# Reshaping a minibinder for a DJ-1/PfpI family protein

The surface this binder covers combines helices, strands and loops of a DJ-1/PfpI family protein from Chromobacterium vaccinii, possibly just one domain of it. The binder has 80 residues, with two strands and two helices.

Target sequence: MTRDIAILLFDGFQLLDAAGPISVFECALRYRPGAYRLTPLTVGGGAARSSSGIALDSRPLSAMPAPDTVLVAGGEGAPSALGCGETLAYLRRCASASRRVVSVCTGAFLLAEAGLLDGRRATTHWAHSGELRE

Starting binder: DDDDKIEFTIVQRFKDDDGEEEWAIYTFTAPISDAAAAYKKFLRAIIRNLVPDDIVEDDDDDDDELEELYEEFEKIFDNQ

Predicted starting complex, target first:
């Protein structure tokens, strides 16, 4: 079974937040060919520029409306991305439709702004932080 | 500036087969002189916590294959 992994980017994303996870999933494919399909996404598709100026090609959000997993990169562009309603709506759909919603670093602010980490949920999460598996 | 550390954080929400939501936070910090160490722990967290749930089945084909995967990842990191 192939799992669709969406890597959600925005202008000003931190390259390591995206490249690291992409490389990990790519290496896993060496041992389980076909386990993952990795797709970098941005709102309109096309070149997503990292904060270092290096760009990744991407597809629009409409290309993957219901991934198995969405991973949100962080970066200096996160404050601007918080104002993007289309990005937030996508994350809200993934909250309902996706098995996993993941954020890296400041990408968590996008999850929070979309309502996925509502105060009640965030408080519950902090209350159980000592119980998380290392 | 009183902080010479670098930090990587993963926040994960997933639904199990019963539709129950689980949340996990992984935070990795290191002095900025050891930024590579923090990043290595961050990648290792992805390898150990996200990938096995996706590719390891009850089939016996394999714990050995997964261990080879972990060893290859460790070699990549250690060669840096």
């Amino acid at each position: 079974m192939t799992r669709d992994i969406a890597i959600l980017l925005f202008d000003g994303f931190q390259l390591l937040d995206a490249a690291g996870p992409i490389s990990v999933f790519e290496c896993a494919l060496r041992y389980r060919p076909g386990a993952y399909r990795l797709t970098p996404l941005t709102v309109g598709g096309g070149a997503a520029r990292s904060s270092s100026g290096i760009a990744l090609d991407s597809r629009p959000l409409s290309a993957m409306p219901a991934p198995d997993t969405v991973l949100v990169a962080g970066g200096e562009g996160a404050p601007s991305a918080l104002g993007c309603g289309e990005t937030l709506a996508y994350l809200r759909r993934c909250a309902s439709a996706s098995r996993r919603v993941v954020s890296v670093c400041t990408g968590a602010f996008l999850l929070a702004e979309a309502g996925l980490l509502d105060g009640r949920r965030a408080t519950t999460h902090w209350a159980h932080s000592g119980e998380l598996r290392e | 500036d009183d902080d010479d550390k670098i930090e990587f954080t993963i926040v994960q929400r997933f639904k199990d087969d019963d539709g129950e939501e689980e949340w996990a936070i992984y935070t990795f910090t290191a002095p900025i002189s050891d930024a590579a160490a923090a990043y290595k722990k961050f990648l290792r967290a992805i390898i150990r916590n996200l990938v096995p749930d996706d590719i390891v089945e009850d089939d016996d084909d394999d714990d050995d294959e997964l261990e080879e995967l972990y060893e290859e990842f460790e070699k990549i990191f250690d060669n840096q």

Every structure and outcome here is a computational prediction, with no experimental check. Each variant is built on, and compared with, the best design so far, called the reference. Mutated positions always belong to the binder.

## Variant 1: K to Y at position 15, E to S at position 21

The starting binder has no reliably predicted position on the target. What does changing a charged residue on each strand do?

Result: The modelled interface is essentially unchanged, and the start remains the reference. Neither new residue keeps a consistent target contact.

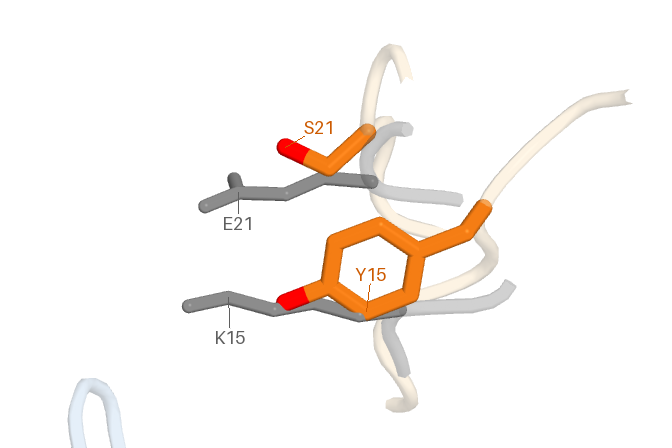
The mutations at positions 15 and 21, with no target residue near enough to draw; close-ups show old side chains gray, new ones orange and target residues blue. Dashes in these pictures mark polar contacts in a single prediction; a bond that most other predictions lack is treated as absent in the text.

## Variant 2: A to T at position 24, V to I at position 51

With no dependable contacts yet, what comes of slightly larger side chains on the second strand and first helix?

Result: The modelled interface improves, and both mutations are kept. Binder I51 nestles against target V24, F25, A28 and Y36, while T24 only grazes target A122, T123 and H125. Filling that hydrophobic patch is the likelier cause, though the mutations are not tested apart.

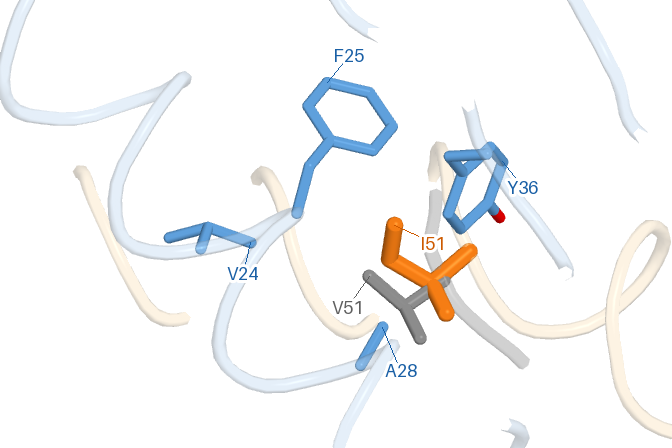
V to I at position 51, with target V24, F25, A28 and Y36.

## Variant 3: A to D at position 45

This alanine on the first helix has no regular target contact. Does a negative charge there matter?

Result: The modelled interface deteriorates, so the mutation is dropped. The aspartate makes no lasting contact either, but binder F42 and I46 lose target P21, suggesting an indirect effect on how the helix sits.

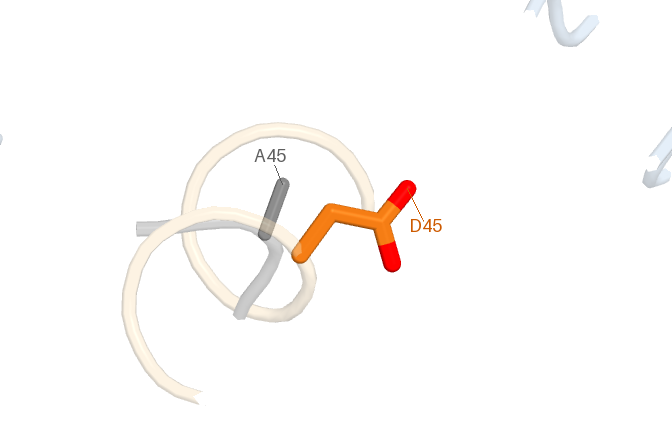
A to D at position 45, with no target residue near enough to draw.

## Variant 4: Q to V at position 12, I to K at position 25, I to F at position 76

Binder Q12 hydrogen-bonds to target R100 and touches V102. I25 rests on target A122, with backbone bonds to T123 and H125, and I76 meets target C27. How do the replacements fare?

Result: This set improves the modelled interface and becomes the reference. Binder V12 retains target V102, K25 brushes target H125, and F76 spreads across target S23, E26 and R30. Valine's preference for strands and the ring's broader surface may outweigh the lost polar contacts.

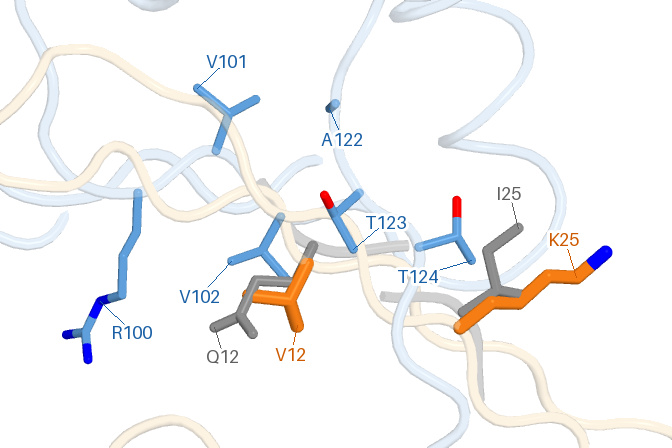
Q to V at position 12 and I to K at position 25, with target R100 to V102 and A122 to T124.

## Variant 5: Y to K at position 39

This first-helix tyrosine leans on target L16 and hydrogen-bonds to the backbone of L16 and G20. What happens with lysine instead?

Result: The modelled interface improves, and the mutation carries forward. Lysine keeps target L16 and adds a salt bridge to D17, probably suiting a spot where a hydrophobic side chain adjoins an acid. Binder T27 and T29 also gain backbone bonds to target A127.

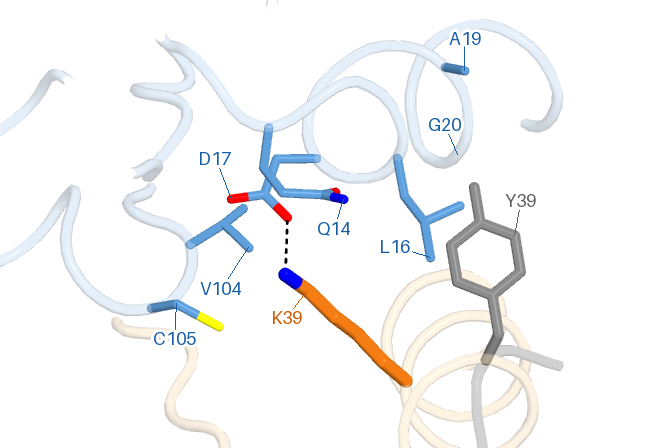
Y to K at position 39, with target L16, D17, G20 and neighbors.

## Variant 6: K to I at position 25, I to K at position 47, R to K at position 48

Binder K25 now makes backbone bonds to target T123 and H125. On the first helix, I47 covers target P21, V24 and F25, and R48 touches target V24. What does this exchange bring?

Result: A sharp deterioration of the modelled interface rules it out. The binder shifts, I25 and K47 keep only glancing contacts, and K48 loses its hold. Placing a charge on the hydrophobic patch at position 47 is a plausible, unisolated cause.

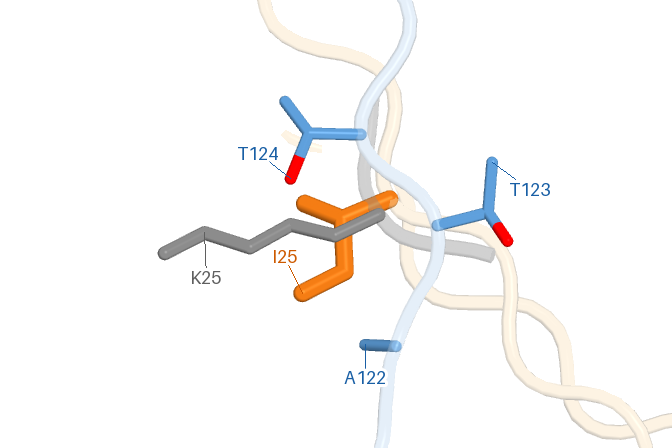
K to I at position 25, with target A122, T123 and T124.

## Variant 7: P to K at position 31, K to N at position 41, L to I at position 43

Binder P31, on the second strand, skims target S129. On the first helix, K41 touches target L132, and L43 lies against target P21 and V104. How does the trio do?

Result: The modelled interface deteriorates badly, and the reference stands. The binder moves, K31 and N41 have no stable partners, and I43 meets target V24 instead. Backbone pairing with target T123 is lost, but no single mutation can be blamed.

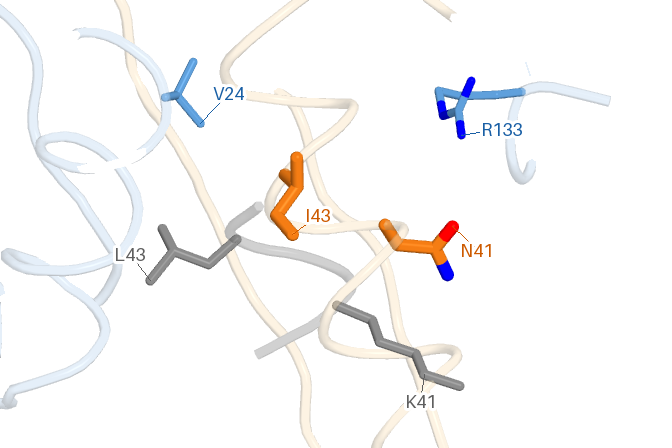
L to I at position 43 and K to N at position 41, with target V24 and R133.

## Variant 8: L to I at position 43, L to W at position 69, D to N at position 78

Binder L43 contacts target P21 and V104, L69 on the second helix contacts target Y31, and loop residue D78 has no steady partner. What follows from this combination?

Result: Here the modelled interface improves, and all three mutations join the reference. Binder I43 adds target L16 and G20, W69 covers target C27, A28 and Y31, and N78 stays unengaged. Wider hydrophobic packing probably helps. Isoleucine can evidently fit at 43, which points suspicion toward its companions in variant 7.

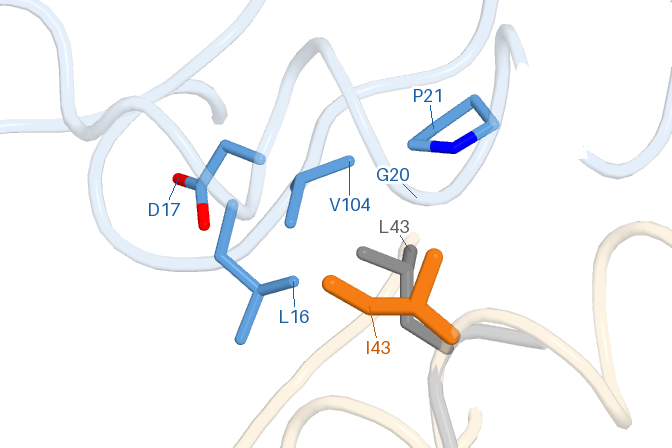
L to I at position 43, with target L16, D17, G20, P21 and V104.

## Variant 9: Y to F at position 26, I to T at position 47

Second-strand Y26 just reaches target H125, while binder I47 covers target P21, V24 and F25. What if one loses a hydroxyl and the other gains one?

Result: The modelled interface deteriorates, and neither mutation is kept. Binder F26 settles against target H125 and T47 retains all three partners, though binder F42 loses target L132. These contacts explain little.

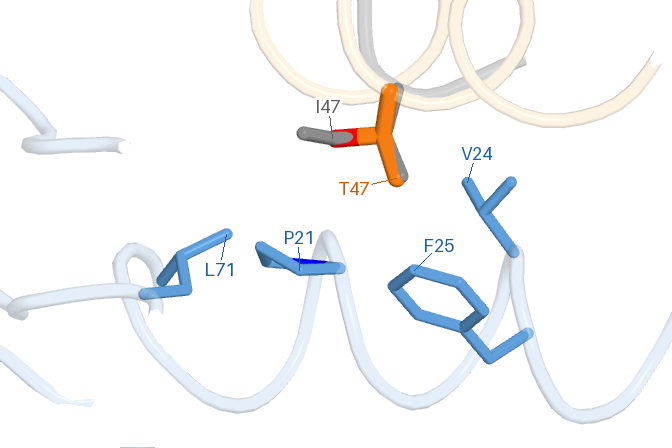
I to T at position 47, with target P21, V24, F25 and L71.

## Variant 10: I to T at position 47

How does threonine alone compare with isoleucine on target P21, V24 and F25?

Result: The modelled interface deteriorates steeply, leaving the reference in place. Threonine merely grazes target V24, and the second strand loses backbone bonds to target T123 and H125. This smaller, more polar residue may anchor the helix less reliably, since it holds the patch in variant 9 but not here.

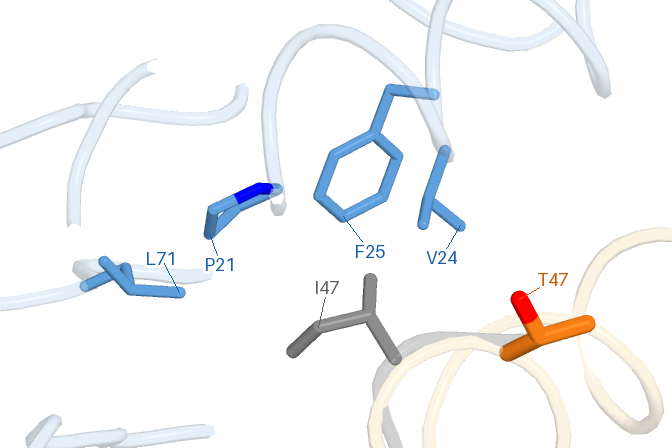
The lone I to T at position 47, with target P21, V24, F25 and L71.

## Variant 11: R to M at position 13, R to F at position 44, F to Y at position 73

First-strand R13 hydrogen-bonds to the backbone of target A95 and S98 and pairs with V101. Binder R44 and F73, one on each helix, touch target V24. What do these swaps do?

Result: The variant is discarded after a large deterioration in the modelled interface. Binder M13 still pairs with target V101 but cannot replace arginine's side-chain hydrogen bonds. F44 has no steady contact, and binder K39 loses its salt bridge. These losses seem to outweigh a new hydrogen bond from Y73 to target S23.

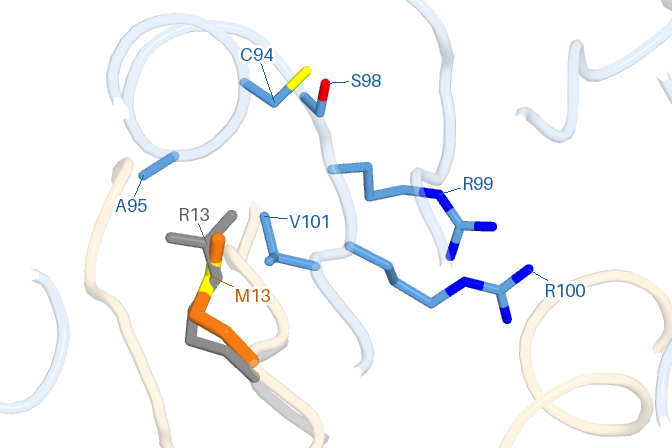
R to M at position 13, with target C94, A95 and S98 to V101.

## Variant 12: A to D at position 45, I to T at position 47

Binder A45 now lightly touches target L132, and I47 sits on target P21, V24 and F25. How do these mutations behave together?

Result: The modelled interface holds level, and the reference is retained. Binder T47 keeps its partners, while D45 has none. Each mutation hurts alone, albeit on different references, and the contacts do not explain why the pair is tolerated.

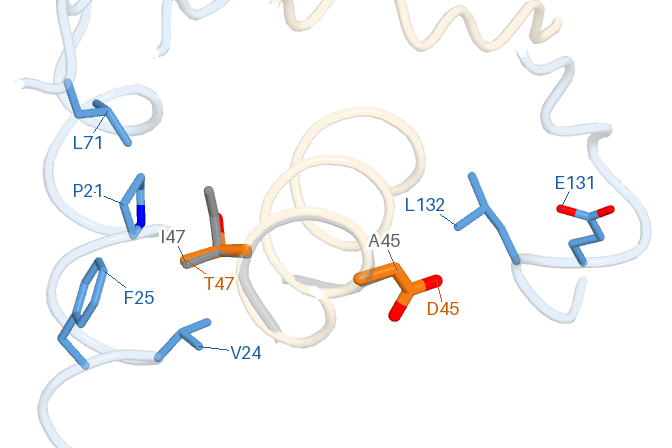
A to D at position 45 and I to T at position 47, with target P21, V24, F25 and L132.

## Variant 13: K to R at position 40, R to F at position 44, E to L at position 72

Binder K40 and R44 rest on target L16 and V24 respectively, and second-helix E72 on target Y31. What comes of replacing all three?

Result: The modelled interface deteriorates severely, so none is adopted. The binder shifts and R40 and F44 disengage, while L72 keeps target Y31. Both variants carrying F44 fare badly, hinting that a rigid ring fits poorly there, but it is never tested alone.

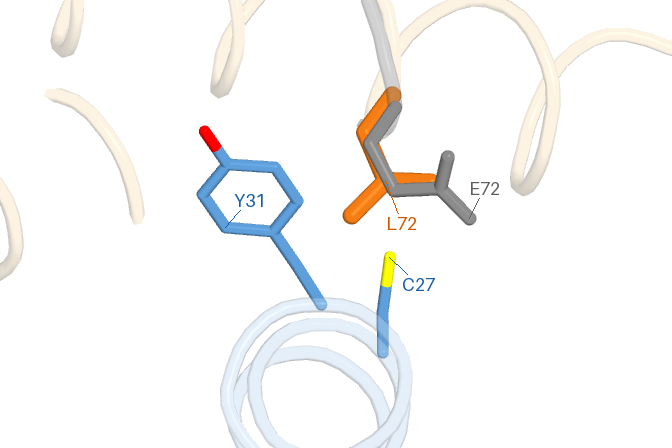
E to L at position 72, with target C27 and Y31.

## Variant 14: F to A at position 28, I to W at position 43

Second-strand F28 contacts target L132, and binder I43 fits among target L16, G20, P21 and V104. What if one shrinks and the other grows?

Result: Again the reference stays, as the modelled interface deteriorates greatly. The binder is displaced, A28 loses its contact, and W43 scarcely reaches target G20. Tryptophan may be too bulky for this site, and losing the ring at 28 could also contribute.

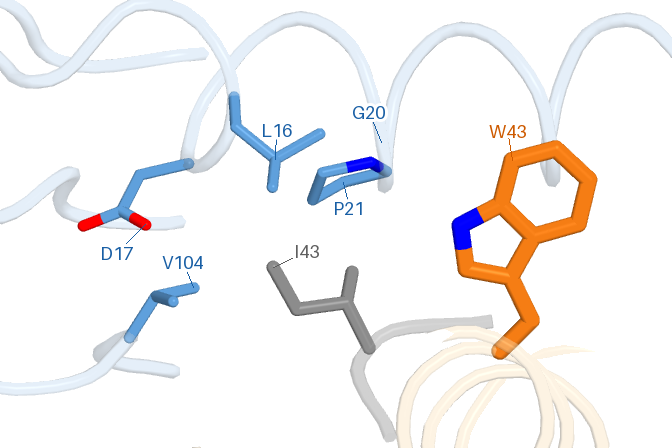
I to W at position 43, with target L16, D17, G20, P21 and V104.

## Variant 15: W to V at position 23, T to L at position 27, E to Y at position 72

On the second strand, W23 covers target L116, L117 and A122 and pairs with T123, while T27 touches target W126. Binder E72 meets target Y31. How much do these side chains matter?

Result: There is little change in the modelled interface, and none in the reference. Of tryptophan's packing partners, V23 keeps only L117, but it bonds to the backbone of target R121 and T123. Binder L27 pairs with target H125 and A127, and Y72 adds target C27 and R30. Gains may offset losses.

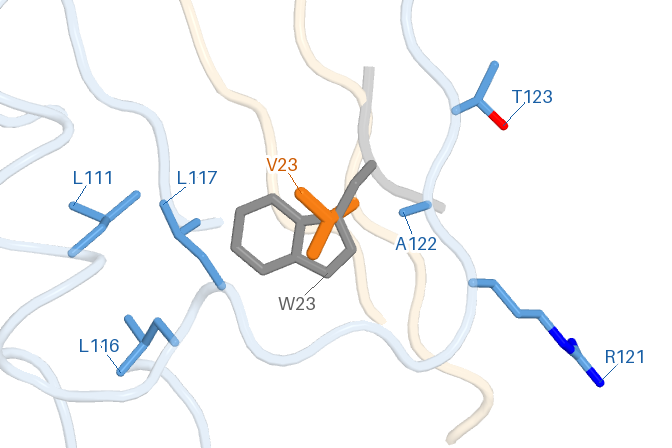
W to V at position 23, with target L116, L117 and R121 to T123.

## Variant 16: Y to F at position 26

This tyrosine only skims target H125. Does its hydroxyl count?

Result: The modelled interface is much the same, so tyrosine stays. Phenylalanine makes an equally faint contact, suggesting that the hydroxyl contributes little and that the setback in variant 9 owes more to threonine.

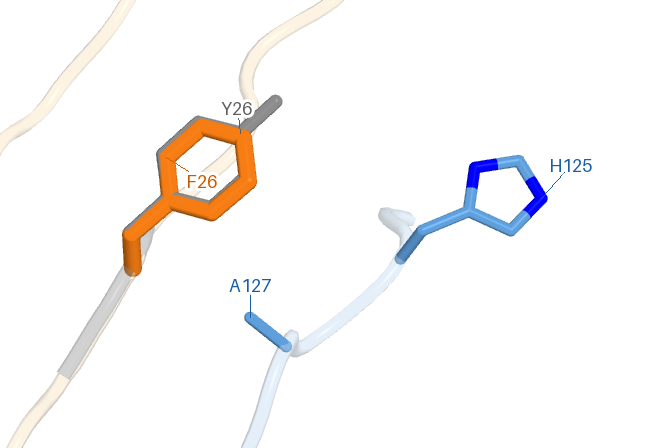
Y to F at position 26, with target H125 and A127.

## Variant 17: E to L at position 72

Binder E72 lies against target Y31. What does leucine do by itself?

Result: The modelled interface neither improves nor deteriorates appreciably, and glutamate remains. Leucine adds target C27 and R30 without evident benefit. The position seems permissive, making this mutation an unlikely culprit in variant 13.

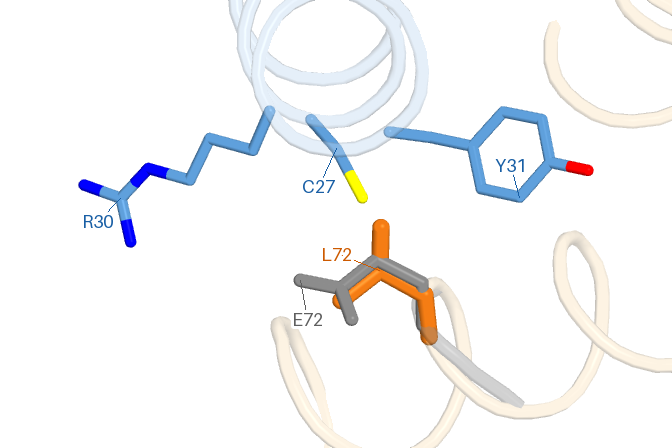
The lone E to L at position 72, with target C27, R30 and Y31.

## Variant 18: I to F at position 47, I to Q at position 55

Binder I47 covers target P21, V24 and F25. Further along that helix, I55 touches target Y31 and R32 and makes a backbone hydrogen bond to R32. What happens without these isoleucines?

Result: The modelled interface deteriorates heavily, and both mutations are dropped. The binder shifts, F47 retains only target V24, and Q55 detaches. A poorly fitting ring, lost hydrophobic packing at 55, or both could be responsible.

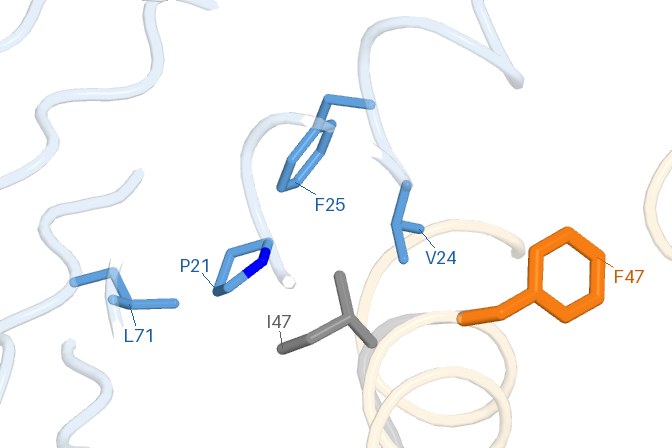
I to F at position 47, with target P21, V24, F25 and L71.

## What this target wants from a binder

The best design is variant 8, which carries the mutations from variants 2, 4 and 5 as well. Its modelled interface is confidently predicted and greatly improved over the start.

Final binder: DDDDKIEFTIVVRFKDDDGEEEWTKYTFTAPISDAAAAKKKFIRAIIRNLIPDDIVEDDDDDDDELEEWYEEFEKFFNNQ

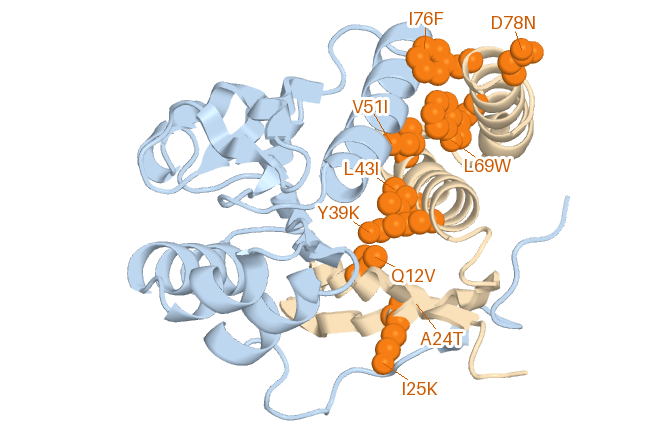
The final complex, with the target pale blue, the binder pale orange and side chains that differ from the start as orange spheres.

The predictions favor a binder that pairs backbones with the target's strands while covering its hydrophobic helix surface. The binder's first strand runs along target R99 to C105, with R13 adding side-chain hydrogen bonds. Its second strand pairs with target T123 and H125.

On the first helix, they favor medium-sized aliphatic side chains: isoleucines at 43, 47 and 51 cover the surface around target P21, V24 and F25, and I55 reaches target Y31. Complementary charges flank them. Lysine at 39, the only mutation to help on its own, meets target D17, while the unmutated D54 meets target R3, R99 and R100. On the second helix, aromatics at 69 and 76 cover the region from target E26 to Y31, although both arrive alongside other mutations.

Positions 26 and 72 tolerate the substitutions tried, with no predicted gain. The predictions argue against lysine or phenylalanine at 47, tryptophan at 43, phenylalanine at 44 and replacing R13, with the caveat that each is tested only in combination. Threonine at 47 is unreliable, and aspartate at 45 offers no advantage over the reference.